# Minibinder variants against the plasmid maintenance system killer protein

Target, plasmid maintenance system killer from Pseudomonadota: MIKTFKNKDLQSLWETGKSKIDSRLQQRIIRRLDTLDAASQVSDINVPGYNFHMLKGFTPNRYTVHINGPWCITFEFKDGHVYHVDLEQYH

Starting binder: MRELSPEEMQEYYRMGILYLHSNRSKEEVARMAQEILKNALGEEREALKKVRNAKDLGLIIRKARRDTEKSEKGRSFYQRIMQGLARFFKKQ

In silico complex, binder last:
Amino acid sequence: MIKTFKNKDLQSLWETGKSKIDSRLQQRIIRRLDTLDAASQVSDINVPGYNFHMLKGFTPNRYTVHINGPWCITFEFKDGHVYHVDLEQYH
Amino acid sequence: MRELSPEEMQEYYRMGILYLHSNRSKEEVARMAQEILKNALGEEREALKKVRNAKDLGLIIRKARRDTEKSEKGRSFYQRIMQGLARFFKKQ
Repeated sequence: MIKTFKNKDLQSLWETGKSKIDSRLQQRIIRRLDTLDAASQVSDINVPGYNFHMLKGFTPNRYTVHINGPWCITFEFKDGHVYHVDLEQYH
Repeated sequence: MRELSPEEMQEYYRMGILYLHSNRSKEEVARMAQEILKNALGEEREALKKVRNAKDLGLIIRKARRDTEKSEKGRSFYQRIMQGLARFFKKQ
């Protein structure tokens, strides 16, 4: 289950369906958050098209899935739960 | 209907969410909502009757899962939703 968010607009989108996030991204974001929430193990998040991988240099381990363009969702995974979910733009 | 195991509930949760992401018609969403309604009680029924689309039903299902950590009422509702999904997918 998703337990915590770093990004308040992601949390709002997840919990209420309403957010300031670009409307063109919202459906893709919800789909990825649903995958995170439903995962029993981190490998469940390795979905075709998500470009799922571990980010280098984080303790605890931090992972990313691609949304669209420069946008990614980043998170930590421990014991079937997802923590500190964030929306990040890589450059 | 018998109580579903945690593993069965996880499976039906995942199946239900994936179904709602698969470009479903209002009629398809309404069929899923009706299966859940068969077990729903009190205020739960009113929320399910207001479902218009996949977004509405998805918000109800996700909230029910979050509420499992808050109360026995929340755990009971989640169990009933998963039982409704189990019936829905067995009829497919």

All structures and binding effects described here are computed rather than measured.

Round 1. I17F, in binder helix 1, scores above the starting design and becomes the baseline. Both side chains rest against target Asp34, and binder Tyr13 now also packs against target Asp37. The larger aromatic ring may fill this part of the interface more fully.

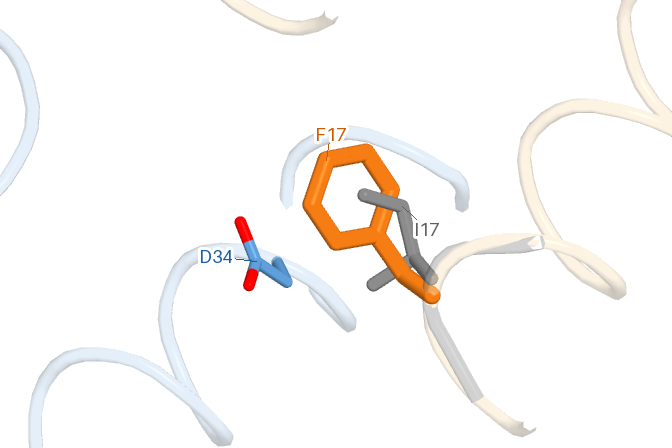
I17F beside target Asp34, with the old side chain in gray, the new one in orange and the target in blue. Each close-up shows one of several predicted models, with close polar atoms joined by dashes; the discussion ignores those that don't recur across predictions.

Round 2. L18A in helix 1 and I81V in helix 5 are together predicted to improve binding, and both carry forward. Neither position holds a steady contact with the target before or after, so the contacts do not explain the gain.

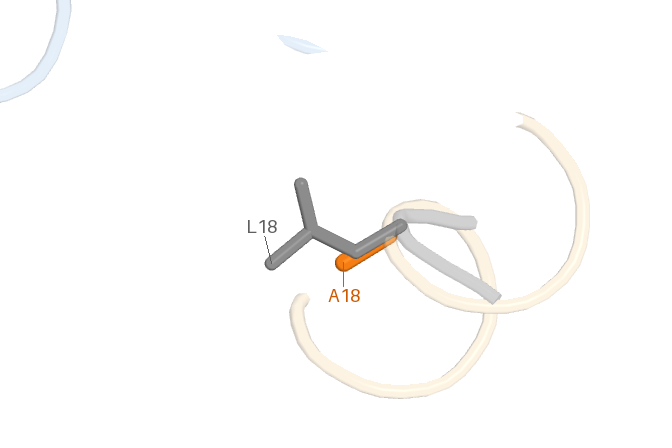
L18A, with no target residue near enough to be drawn.

Round 3. The helix 4 pair L59A and E69M scores below the baseline and is dropped. Alanine loses the contact of binder Leu59 with target Thr16. Methionine still meets target Met1 but gives up the packing and salt bridge of binder Glu69 with target Lys3. Binder Lys55 and Arg66 also stop packing against target Gly17 and Glu15, respectively, while binder Arg14 picks up target Asp44. Either change could be responsible.

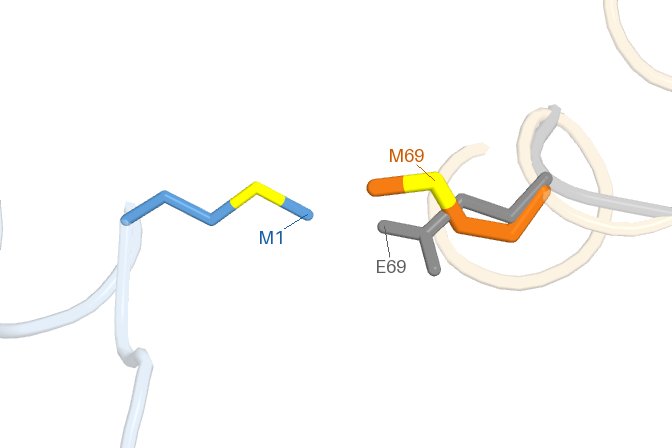
E69M beside target Met1, with the old binder laid onto the new pose.

Round 4. R14G, in helix 1, is predicted to impair binding and is not kept. Binder Arg14 lies against target Ala38, which glycine only grazes. The cost may come from the lost packing or from glycine's tendency to destabilize helices.

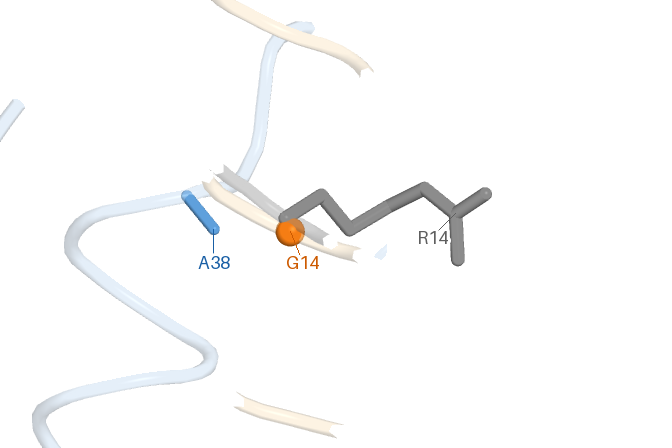
R14G beside target Ala38.

Round 5. With R65Q in helix 4, the design scores far below the baseline, so arginine stays. Binder Arg65 contacts target Met1 and holds target Asp37 through a salt bridge and a hydrogen bond to its backbone. The variant cannot be placed reliably on the target, plausibly because glutamine lacks both the charge and the reach.

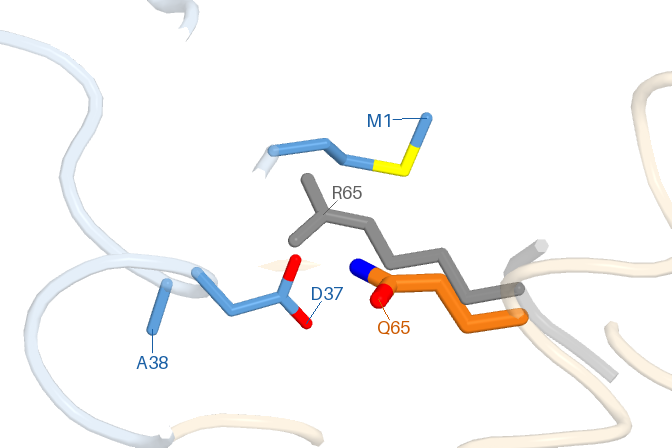
R65Q with target Met1, Asp37 and Ala38.

Round 6. Q10N, in helix 1, is predicted to improve binding and joins the baseline. Asparagine keeps the hydrogen bond to the backbone of target Ala38 and adds one to target Ser40, although binder His21 no longer packs against target Asp34. The shorter side chain appears to position its amide where it can serve both partners.

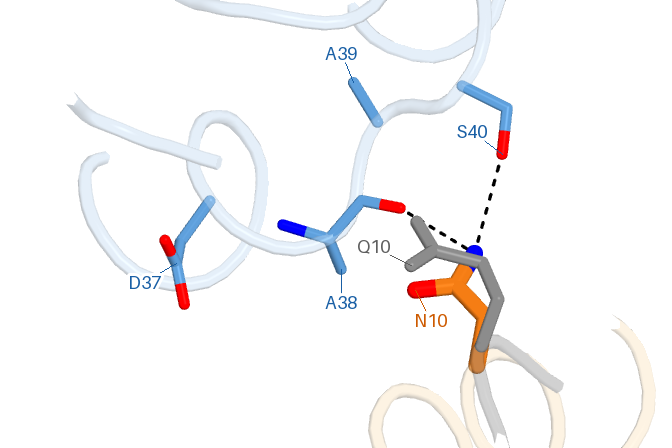
Q10N with target Asp37, Ala38, Ala39 and Ser40.

Round 7. K55R, in helix 4, scores below the baseline and is set aside. Lysine and arginine both lie against the target's loop residue Gly17 and hydrogen-bond to its backbone. With charge and contacts preserved, the reason for the decline is unclear.

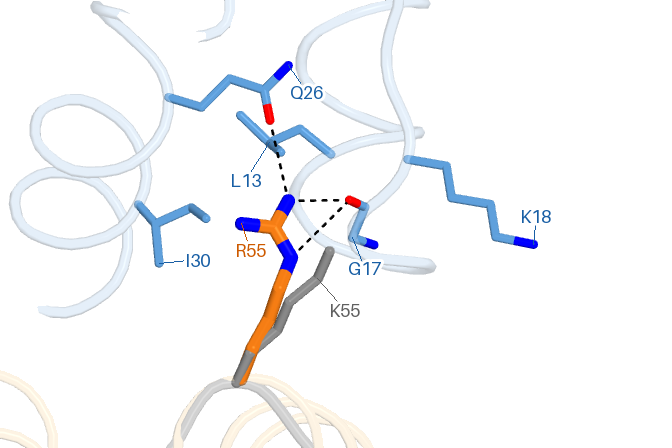
K55R with target Leu13, Gly17, Lys18, Gln26 and Ile30.

Round 8. H21F, in helix 1, is predicted to impair binding severely and is discarded. Binder His21 sits against target Ile30 and Arg31, makes a backbone hydrogen bond with that arginine and hydrogen-bonds to target Asp34. The variant has no dependable modelled pose. Phenylalanine is aromatic but lacks ring nitrogens, which suggests that a ring alone is insufficient here.

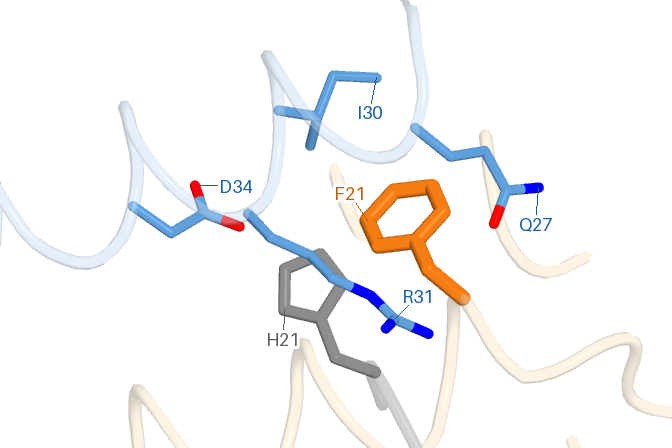
H21F with target Gln27, Ile30, Arg31 and Asp34.

Round 9. H21N scores below the baseline, and histidine remains. Asparagine preserves the packing against target Arg31 and the hydrogen bond to Asp34, but loses the Ile30 contact and the backbone bond with Arg31. Binder Asn10 also loses its bonds to target Ala38 and Ser40. A small amide seems to reproduce only part of what histidine offers.

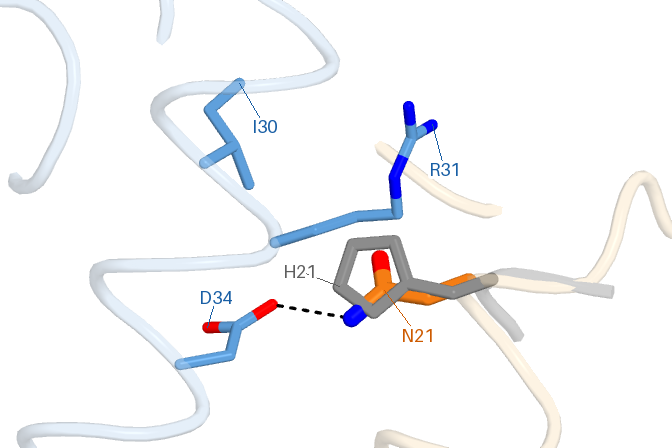
H21N with target Ile30, Arg31 and Asp34.

Round 10. H21L scores far below the baseline and is not adopted. Its placement on the target is uncertain, and a leucine side chain cannot replace histidine's hydrogen bond to target Asp34. Both nonpolar replacements fare worse than asparagine, pointing to a need for hydrogen bonding at this position.

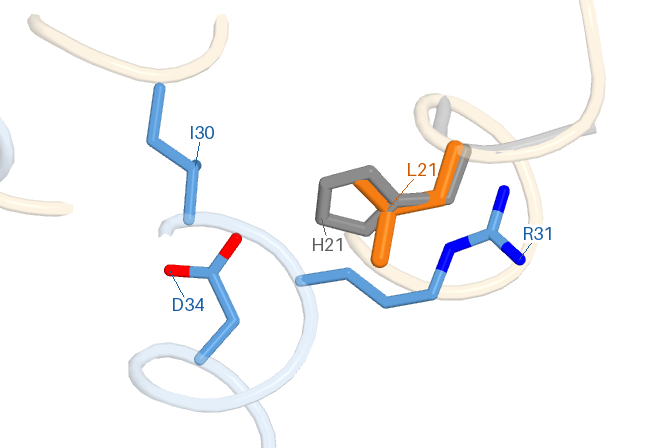
H21L laid onto the earlier design's pose, with target Ile30, Arg31 and Asp34.

Round 11. R62M, in helix 4, is predicted to impair binding greatly, leaving the baseline unchanged. Binder Arg62 leans on target Trp14 and forms a salt bridge with target Asp34, whereas the variant yields no trustworthy complex. Methionine is long and flexible but neutral, so the missing charge is a likely cause.

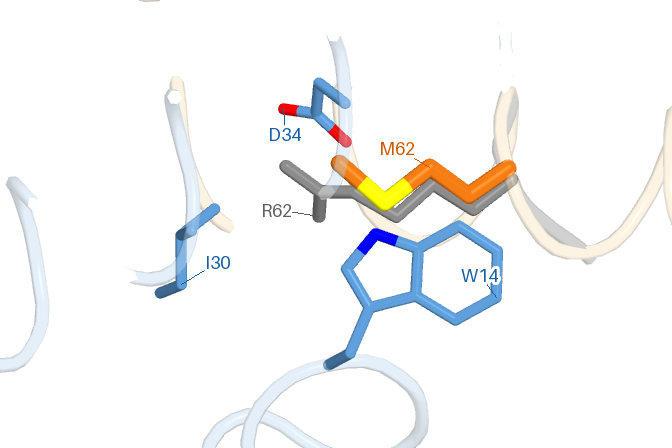
R62M laid onto the earlier design's pose, with target Trp14, Ile30 and Asp34.

Round 12. R62L scores far below the baseline and is also dropped. Again the binder cannot be positioned with confidence. Leucine could in principle pack against target Trp14, but it cannot pair with target Asp34. Hydrophobic bulk, straight or branched, appears to be a poor substitute for this arginine.

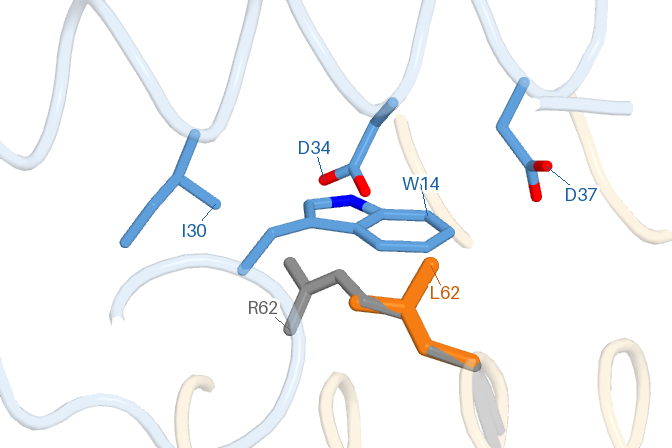
R62L laid onto the earlier design's pose, with target Trp14, Ile30, Asp34 and Asp37.

Round 13. Combining Y13W and R14I in helix 1 is predicted to impair binding, and neither is kept. Tryptophan still covers target Asp37 and Ala38 but loses tyrosine's hydrogen bond to Asp37. Isoleucine, like arginine, contacts target Ala38. Binder Asn10 also loses its bond to target Ser40. The lost hydrogen bonds may explain the result, though the effects of the two changes cannot be separated.

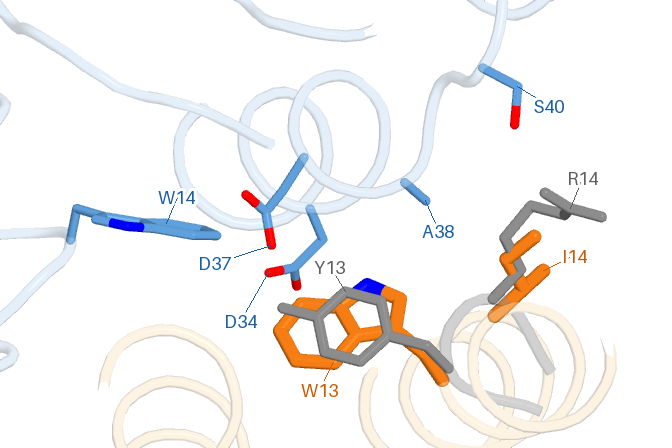
Y13W and R14I with target Trp14, Asp34, Asp37, Ala38 and Ser40.

Round 14. L59D, in helix 4, scores far below the baseline, so leucine is retained. The contact with target Thr16 disappears, binder Lys55 lets go of target Gly17, and binder His21 shifts its packing from target Ile30 to Asp34. A short, charged side chain probably suits this packing site poorly, particularly near the target's acidic Glu15.

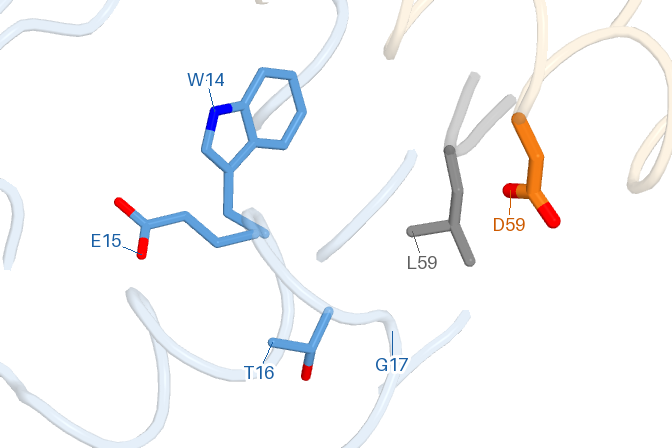
L59D with target Trp14, Glu15, Thr16 and Gly17.

Round 15. L41T in a binder loop, with the reversion V81I in helix 5, scores about level with the baseline, which stands. Neither position steadily touches the target in either form, though binder His21 loses its backbone bond with target Arg31. The result hints that Val81 mattered little in round 2, but L41T could mask an effect.

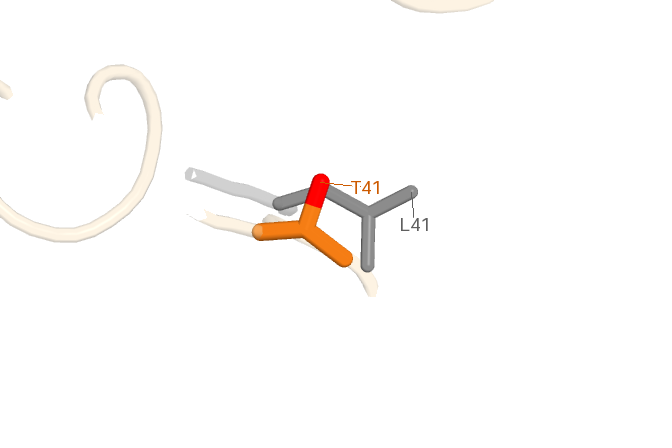
L41T, with no target residue near enough to be drawn.

Round 16. L59N and T68Y, both in helix 4, are predicted to impair binding sharply and are discarded. In the baseline, binder Leu59 rests on target Thr16, and binder Thr68 only brushes target Met1. The variant's pose is too uncertain to assign contacts. Loss of leucine packing would fit the other changes at position 59, but the bulky tyrosine may contribute.

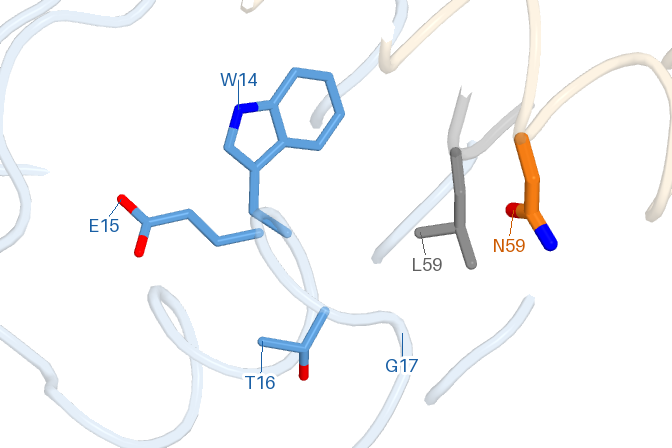
L59N with target Trp14, Glu15, Thr16 and Gly17.

Round 17. F17R, in helix 1, scores far below the baseline and is not carried forward. Arginine keeps the packing against target Asp34 and adds a salt bridge to it. Binder Arg62, however, loses its own bridge to that aspartate and bonds to the backbone of target Trp14. The two arginines may compete for one carboxylate, so that the new ion pair displaces a more useful one.

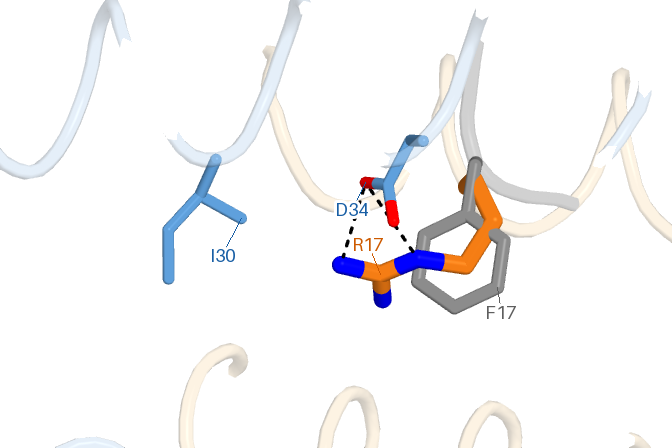
F17R with target Ile30 and Asp34.

Round 18. R66N, in helix 4, is predicted to impair binding substantially, and the baseline holds. Binder Arg66 lies across target Trp14 and Glu15, whereas asparagine only skims target Met1, Trp14 and Asp37. Binder His21 also loses contact with target Ile30. Asparagine is probably too short to supply the same packing.

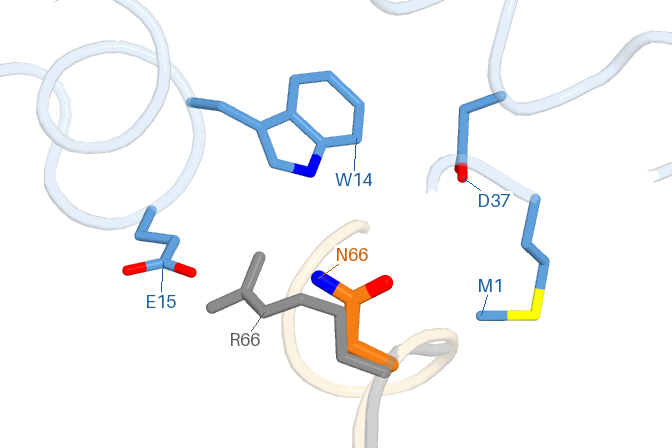
R66N with target Met1, Trp14, Glu15 and Asp37.

The best design is the baseline set in round 6, carrying Q10N, I17F, L18A and I81V. It scores far above the starting design, and its interface is predicted with confidence.

Final binder: MRELSPEEMNEYYRMGFAYLHSNRSKEEVARMAQEILKNALGEEREALKKVRNAKDLGLIIRKARRDTEKSEKGRSFYQRVMQGLARFFKKQ

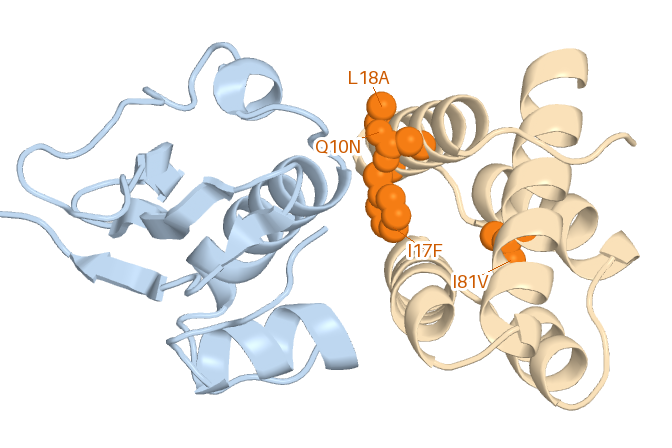
The whole final complex, with the target in pale blue, the binder in pale orange and side chains that differ from the start as orange spheres.

The predictions favor a binder whose helices 1 and 4 surround target Asp34 and Asp37 with well-placed polar partners. On binder helix 1, they favor histidine at 21, which combines packing with a hydrogen bond to target Asp34, and tyrosine at 13, which does likewise at target Asp37. Position 17 does best with a neutral aromatic ring, position 10 with a short amide that reaches target Ala38 and Ser40, and position 14 with arginine packed against Ala38.

On binder helix 4, the predictions favor arginines at 62, 65 and 66, which bring positive charge toward the aspartates and long side chains against target Met1, Trp14 and Glu15. Lysine is preferred at 55, beside target Gly17, and leucine at 59, against target Thr16. Glutamate at 69 complements target Lys3, although its value, like that of binder Tyr13 and the noncontacting Ala18 and Val81, rests on paired changes. The changes to avoid are nonpolar residues at 21, neutral replacements for the three interface arginines of helix 4, glycine at 14, small or polar residues at 59, and an arginine at 17 that may compete for target Asp34.